User: The target is a tetratricopeptide repeat protein from Desulfovibrio, possibly just one domain of it.

Target sequence: MSEPRTPCPGRCRTLRLVGSLCRGGMRLFDNDESVLAERMQRQALVLVAELGGMPVLEAKIRNNLGVILTCSGRLDEAEAELGRALELIRARIGDGNRVHQIVRMNLRTTLNRQLDRQMGPILAAAV

Starting nanobody, numbered sequentially along the chain: QVQLQESGGGLVQPGGSLRLSCAASGTILSSNRPGWYRQAPGKERELVASILPSGITIYAESVEGRFTISRDNVKNTLYLQMNSLKPEDTAMYYCRDRNSNSWGQGTQVTVSS

In silico complex, binder last:
């Protein structure tokens, strides 16, 4: 019978920080700062876990991380992140939505890159 | 040694169906990342369908809704059910397990009237 004791100013601040890390990290990625971009996505994941789990937000962050990893040629790691993102989205909101379609497209790209073993720009959509 | 053997290909009319099989030995498909790939004449090999360790299936956009990947853990066999076949599905189809980096020899699928 425990109620939240605060109006959640800390939770709201943390959620805004997650958003800033996600968007800021992808801007850095767009400017070839992939190492920093990855670190920002991973920090966003830590914060989401501390908030008690937010599956769709987690999936969006893992999608961004997967895109960064694919472009960096870390294809097995990218597949793991994108696969986890798809699992989370499907479990919460199904597979007939735009977020699932984008993550599926990005995973397909990663799998094709594994097939080709070639380095190149990845034209993938962040969610 | 890991061996993958495809079967089930053939000649079929547009709109028809085929079921491809890939029998595996020397590896356990249920623990791995198996998939189907295809190569049409004059084109690069492309992913058709894959099944992730979680059981999530991924399909090429051109076959989504028409093809279904599955596996039989007792027989250690990967399947591709291909429905509503089109001439553009004509290709050599390959089974691959990405964990073992093994390919099968391929089975030809030809869709023509």
């Amino acid at each position: 019978m425990s109620e939240p004791r605060t109006p959640c100013p800390g939770r709201c601040r943390t959620l805004r920080l997650v958003g800033s890390l996600c968007r800021g990290g992808m801007r850095l990625f767009d400017n070839d700062e992939s190492v920093l971009a990855e670190r920002m996505q991973r920090q966003a994941l830590v914060l989401v876990a501390e908030l008690g789990g937010m599956p769709v937000l987690e999936a969006k962050i893992r999608n961004n991380l997967g895109v960064i990893l694919t472009c960096s040629g870390r294809l097995d790691e990218a597949e793991a992140e994108l696969g986890r993102a798809l699992e989370l989205i499907r479990a919460r909101i199904g597979d007939g939505n735009r977020v699932h379609q984008i993550v599926r497209m990005n995973l397909r790209t990663t799998l094709n890159r594994q097939l080709d073993r070639q380095m190149g720009p990845i034209l993938a959509a962040a969610v | 040694q890991v061996q993958l053997q495809e079967s089930g290909g053939g000649l079929v009319q547009p709109g028809g169906s085929l079921r491809l099989s890939c029998a595996a030995s020397g590896t356990i498909l249920s623990s791995n990342r198996p998939g189907w790939y295809r190569q049409a004449p004059g084109k690069e090999r492309e992913l058709v369908a894959s099944i992730l360790p979680s059981g999530i299936t991924i399909y090429a956009e051109s076959v989504e809704g028409r093809f279904t990947i599955s596996r039989d853990n007792v027989k250690n066999t990967l399947y591709l059910q291909m429905n509503s076949l089109k001439p553009e599905d004509t290709a050599m189809y390959y089974c691959r397990d990405r964990n073992s980096n093994s390919w099968g020899q391929g089975t030809q699928v030809t869709v023509s009237s």

Reply: Every structure here is predicted, and every verdict on binding is computed from those structures rather than measured.

User: What happens with I56K and Y59E together?

Reply: The mutant ranks far worse than the starting design, which remains the template. In the binder's CDR2, Ile56 originally rests against the target's Leu86 and Glu87, while the Tyr59 backbone hydrogen-bonds to the target's Arg108. The mutant cannot be placed reliably on the target. A charged lysine may suit the leucine poorly, but this pair cannot show which substitution is responsible.

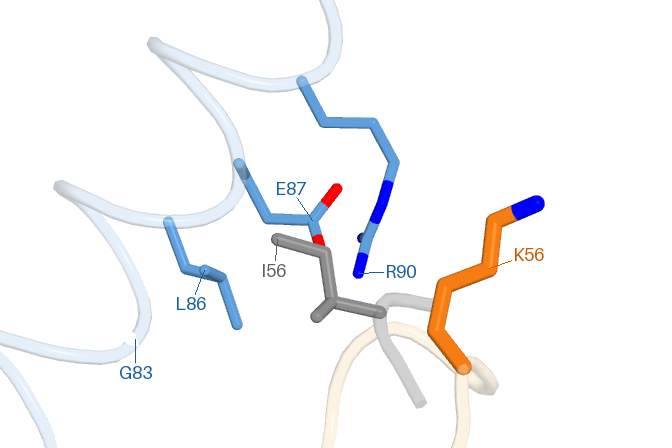
I56K beside the target's Gly83, Leu86, Glu87 and Arg90, with the old side chain gray, the new one orange and target residues blue. Here and below, any dashes link polar atoms that lie close in one sampled model; the description keeps to bonds found in a majority of the models.

User: What about R98H, in CDR3?

Reply: It is expected to hurt badly. Arg98 forms a salt bridge with the target's Glu79 and a hydrogen bond with its Gln114, and with histidine no dependable binding arrangement emerges. A short, mostly neutral ring is plausibly a poor stand-in for a long, flexible polar side chain.

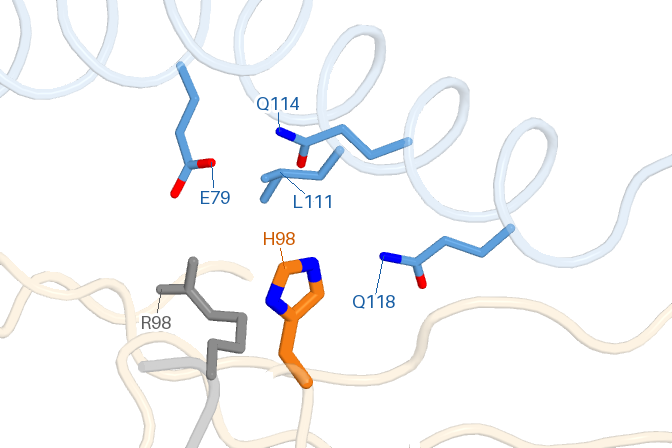
R98H with the target's Glu79, Leu111, Gln114 and Gln118.

User: And Y59E alone?

Reply: That is a predicted gain, and it becomes the template. Glu59 keeps the backbone hydrogen bond to the target's Arg108 and adds a salt bridge with its Arg104, which may explain the benefit. The binder's Thr57 also gains a backbone hydrogen bond to Arg104, and its Trp103 meets the target's Met119. The earlier pair's loss therefore points to Lys56, alone or in combination.

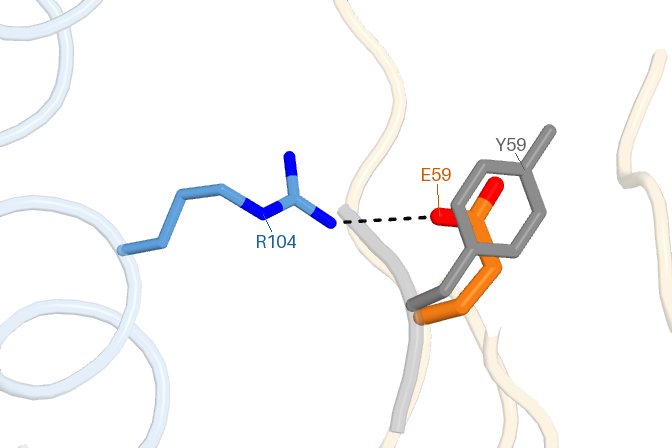
Y59E beside the target's Arg104.

User: How do S54N and I56V fare in CDR2?

Reply: Together they rank better, and both are carried forward. Ser54 touches and hydrogen-bonds to the target's Glu87, whereas Asn54 bonds to the backbone of its Gly83. The smaller Val56 retains nonpolar contact with the target's Leu86 and Glu87 but no longer reaches Arg90.

The binder's Arg33 gains a salt bridge with the target's Asp76, and Leu52 takes over its packing against the target's Glu79, while Thr57 and Glu59 lose their bonds to Arg104. The loop may be settling into a better fit, though neither substitution can be credited separately.

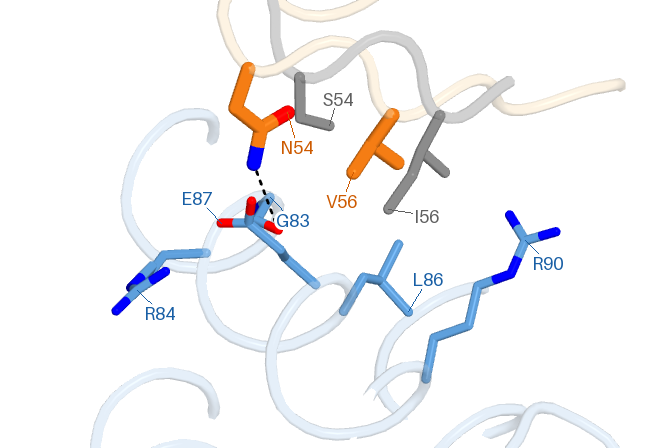
S54N and I56V near the target's Gly83, Leu86, Glu87 and Arg90.

User: What does I58F do?

Reply: It gives a predicted loss, so the template stays. Ile58 lies against the target's Arg104, Leu107 and Arg108, and the larger ring also reaches Leu111. Around it, the binder's Thr57 gains a backbone hydrogen bond to the target's Arg90, Glu59 moves its backbone bond from Arg108 to Arg104, and Glu61 replaces Glu64 as Arg108's partner. The binder's Arg98 loses its bond to Gln114. This rearrangement may cost more than the extra packing returns.

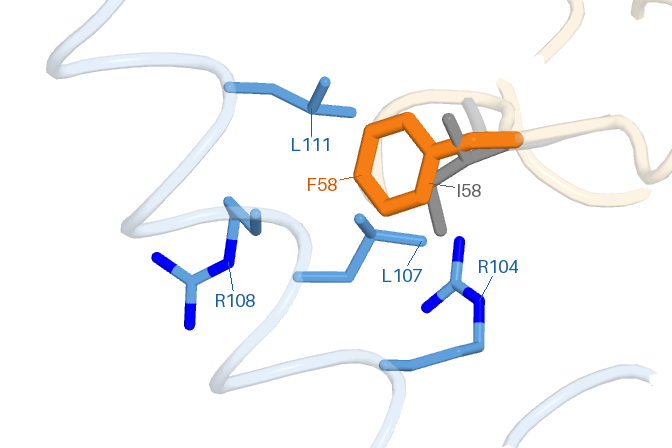
I58F among the target's Arg104, Leu107, Arg108 and Leu111.

User: How does R98Q compare?

Reply: It ranks about level with the template and is not kept. Gln98 gives up the target's Glu79 and Gln114 and hydrogen-bonds to its Gln118 instead. The binder's Arg33 picks up Gln114 and Leu111 while releasing Asp76. A positive charge at 98 thus seems dispensable if a flexible polar side chain finds other partners, which histidine apparently cannot.

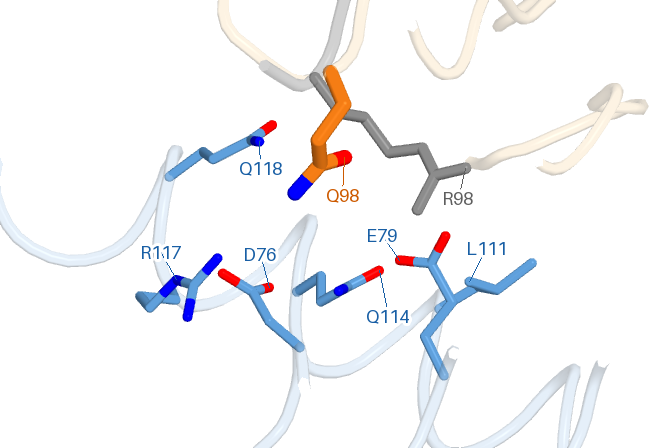
R98Q with the target's Glu79, Gln114, Gln118 and their neighbours.

User: Suppose I58F is combined with E59Y?

Reply: The predicted loss is large. In the template, Ile58 contacts the target's Arg104, Leu107 and Arg108, and Glu59 bonds to Arg108 through its backbone. The mutant's position on the target is uncertain. Since I58F alone costs less, restoring tyrosine seems to compound the problem, perhaps because adjacent rings are hard to accommodate in this version of the loop.

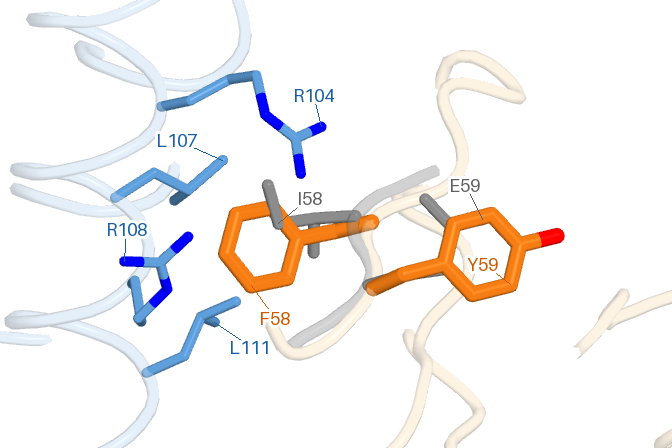
I58F and E59Y with the target's Arg104, Leu107, Arg108 and Leu111.

User: What about R33E with R98T?

Reply: This mutant ranks far worse. Arg33, in CDR1, pairs with the target's Asp76 and Glu79, while Arg98 engages Glu79 and Gln114. The substitutions yield no trustworthy complex. Removing both positive charges and facing an acidic patch with glutamate probably causes repulsion, although their separate effects are unknown.

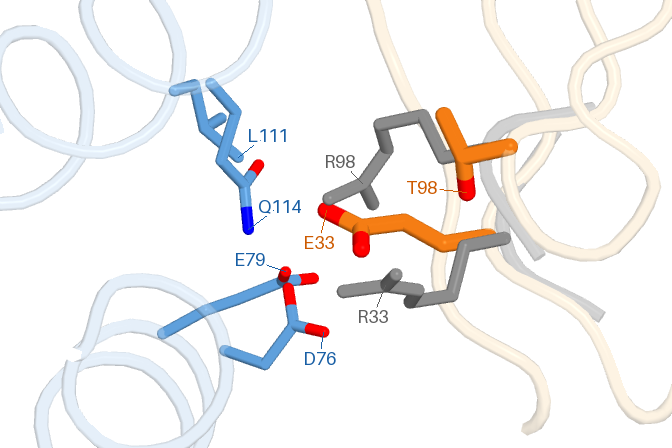
R33E and R98T laid onto the template's pose, near the target's Asp76, Glu79, Leu111 and Gln114.

User: What is the prediction for N54W?

Reply: It is expected to hurt. Tryptophan trades the hydrogen bond to the target's Gly83 backbone for contact with its Arg84, and the binder's Val56 loses touch with Leu86. The bulky ring may hold this part of the loop away from the helix.

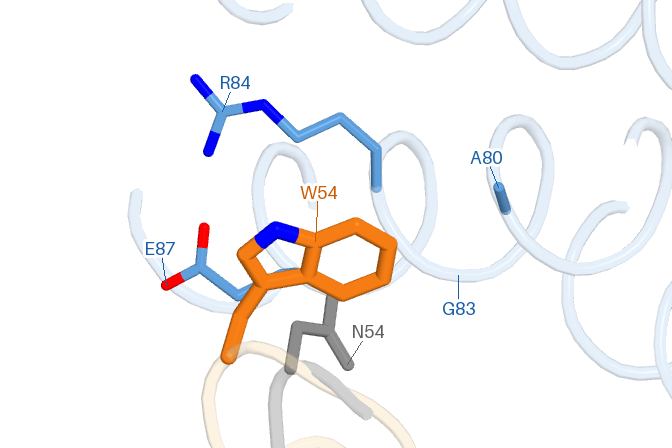
N54W beside the target's Ala80, Gly83, Arg84 and Glu87.

User: And P53G together with I58F?

Reply: The pair ranks better and becomes the template. Binder position 53 only grazes the target's Glu79, as either proline or glycine. Phe58 again adds the target's Leu111 to its Arg104, Leu107 and Arg108 contacts, and the backbone bonds at 57 and 59 shift as before. This time the binder's Leu52 also reaches Leu111, and Arg98 keeps Gln114.

Because I58F alone is a predicted loss, P53G makes the difference in this pairing. Glycine's flexibility may let CDR2 accommodate the ring.

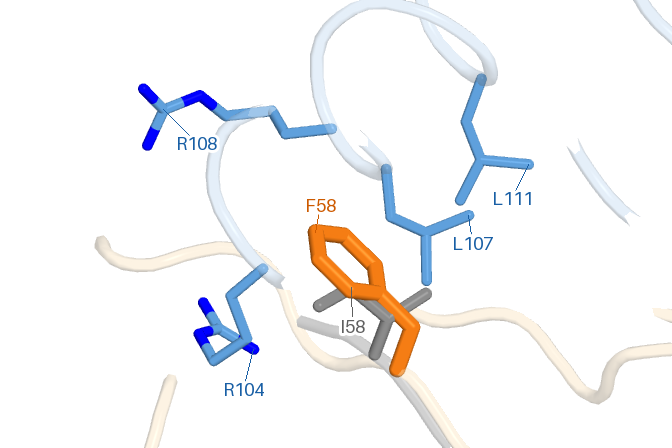
I58F with the target's Arg104, Leu107, Arg108 and Leu111.

User: Does R98K change anything?

Reply: The ranking hardly moves, and the template stays. Lysine, also long and positive, reproduces arginine's salt bridge with the target's Glu79 and its hydrogen bond to Gln114. The binder's Asn54 gains a hydrogen bond to Glu87 without evident benefit.

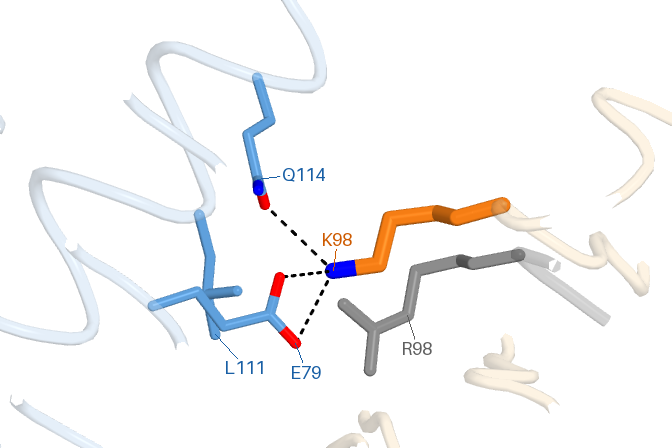
R98K near the target's Glu79, Leu111 and Gln114.

User: What happens with R33Y?

Reply: It brings a large predicted loss. The salt bridges with the target's Asp76 and Glu79 disappear, and Tyr33 finds no lasting partner. The binder's Glu64 also ends up against the target's Arg104 and near the like-charged Asp95. The acidic patch appears to need a positive side chain at 33.

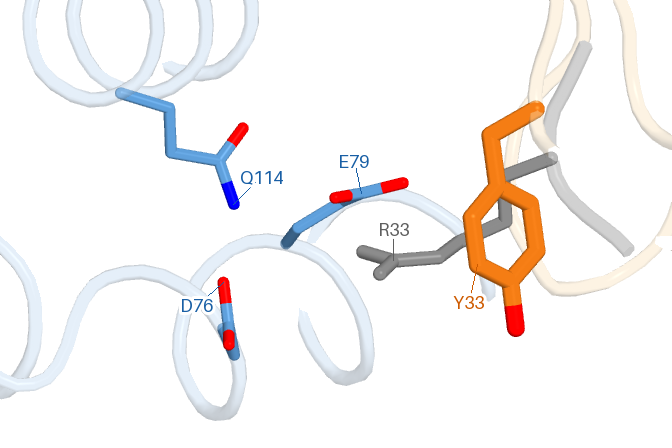
R33Y beside the target's Asp76, Glu79 and Gln114.

User: How about E59Y on this template?

Reply: It is expected to make little difference and is not kept. Either residue hydrogen-bonds to the target's Arg104 through the backbone. Glu59's earlier salt bridge is already gone, which may be why its side chain now matters little. Phe58 and Tyr59 can evidently coexist once Gly53 is present.

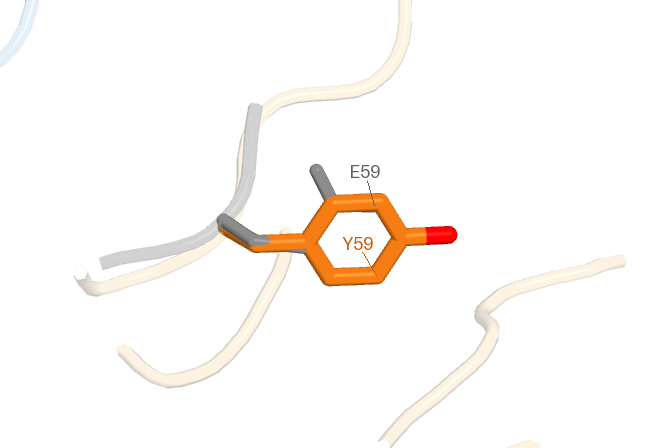
E59Y, with no target residue near enough to draw.

User: What do F58E, R96H and N101L do together?

Reply: They rank about even with the template, which stays. Glu58 forms salt bridges with the target's Arg90, Arg104 and Arg108 and still touches Leu107, but loses Leu111. In CDR3, His96 keeps arginine's contact with the target's Gln118 and adds a hydrogen bond, while position 101 only brushes Gln118 either way. Charge pairing may make up for lost ring packing, but the combined substitutions could mask one another.

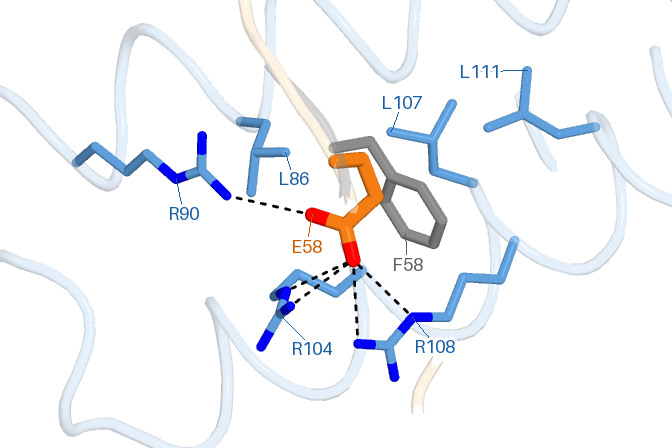
F58E among the target's Arg90, Arg104, Leu107, Arg108 and Leu111.

User: And E59Y with R98K?

Reply: Neither a gain nor a loss is predicted, so the template stands. Tyr59 preserves the backbone bond to the target's Arg104, and Lys98 preserves the links to its Glu79 and Gln114. That matches their neutral behaviour separately.

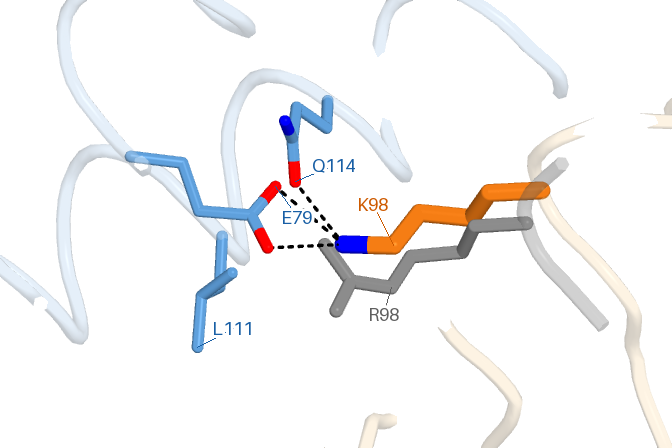
R98K with the target's Glu79, Leu111 and Gln114.

User: What about G53K?

Reply: This mutant ranks worse. Like glycine, lysine makes only glancing contact with the target's Glu79, with no salt bridge, and the binder's Leu52 loses the target's Leu111. That supports the inference that position 53 acts through loop shape.

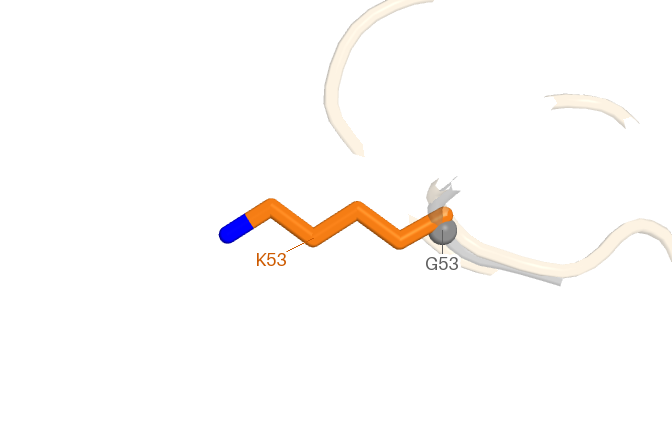
G53K, with no target residue within drawing range.

User: How does R33Y fare alongside R96H?

Reply: The pair is expected to hurt. Tyr33 leans against the target's Glu79 but forfeits the salt bridges with it and Asp76. His96 touches the target's Gln118, as arginine does. The binder's Arg98 and Asn101 also gain contacts with Gln118, and Trp103 with Met119, which may explain why the loss is smaller than for R33Y alone.

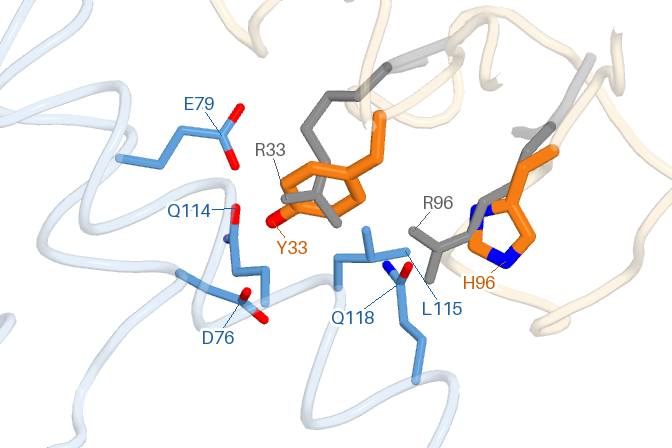
R33Y and R96H near the target's Asp76, Glu79, Gln114, Leu115 and Gln118.

User: What about S30I, P34V and R98K?

Reply: The mutant is a predicted gain, and all three enter the template. Binder positions 30 and 34, in CDR1, have no consistent target contact before or after, and Lys98 retains the target's Glu79 and Gln114. The binder's Asn54 gains a hydrogen bond to Glu87, while its Glu44 comes near the like-charged Asp116.

These contacts do not explain the gain, since R98K alone gives the same Asn54 bond and is neutral. One or both CDR1 substitutions probably contribute, perhaps by reshaping the loop around Arg33.

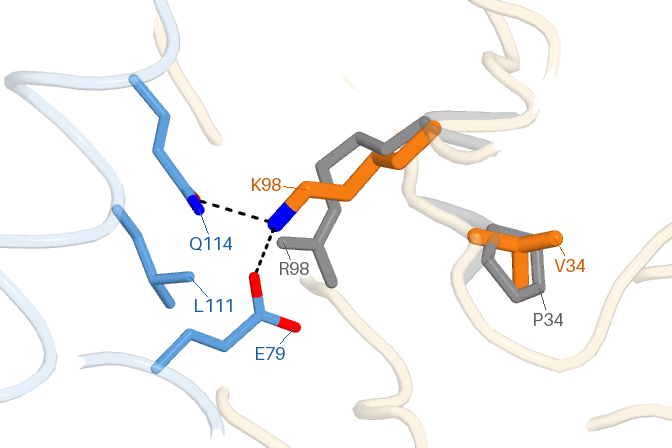
R98K and P34V with the target's Glu79, Leu111 and Gln114.

User: And R33Y in this setting?

Reply: It ranks far worse and is dropped. Tyr33 touches the target's Glu79 but cannot replace the salt bridges with it and Asp76. The binder's Asn54 loses its bond to Glu87, and a new hydrogen bond from Arg96 to the target's Gln118 apparently does little to compensate.

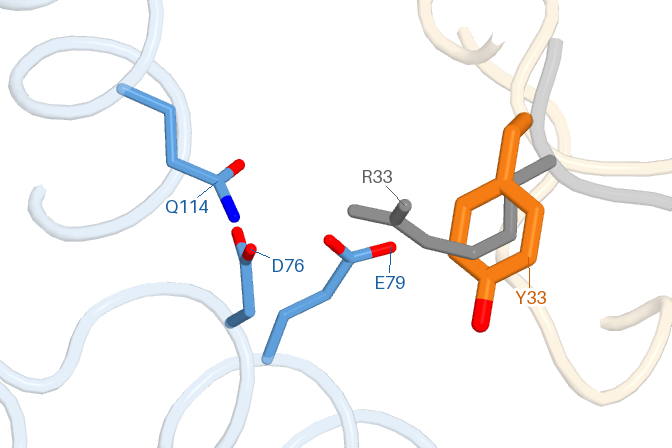
R33Y near the target's Asp76, Glu79 and Gln114.

User: Which design is best overall, and what does this target want from a binder?

Reply: The best carries S30I, P34V, P53G, S54N, I56V, I58F, Y59E and R98K. It ranks far better than the start, with a confidently predicted interface.

Final sequence: QVQLQESGGGLVQPGGSLRLSCAASGTILISNRVGWYRQAPGKERELVASILGNGVTFEAESVEGRFTISRDNVKNTLYLQMNSLKPEDTAMYYCRDKNSNSWGQGTQVTVSS

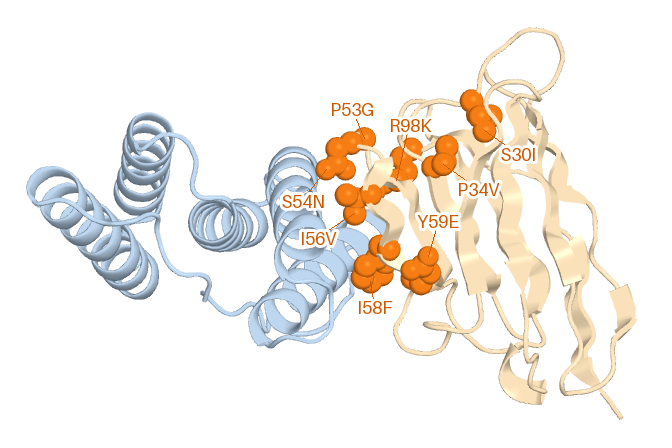
The whole final complex, with the target pale blue, the binder pale orange and side chains that differ from the start as orange spheres.

The predictions favor arginine at binder position 33, facing the target's Asp76 and Glu79, and a long polar side chain at 98, where arginine, lysine or glutamine serves. In CDR2, they favor a small polar residue at 54 and a compact nonpolar one at 56, against the target's Gly83, Leu86 and Glu87. Phenylalanine at 58 covers the target's Leu107, Leu111 and flanking arginines, but is favored only alongside Gly53.

The binder's Leu47, Leu52, Tyr37 and Trp103 cover the target's Leu107, Leu111 and Leu115, and its Glu61 and Glu64 pair with Arg108 and Arg104, though none of these binder positions is varied. Position 59 ends up bonding through its backbone and accepts glutamate or tyrosine.

The predictions argue against tyrosine at 33, histidine at 98, tryptophan at 54, lysine at 53 and probably at 56, and removing both positive charges that face the acidic patch.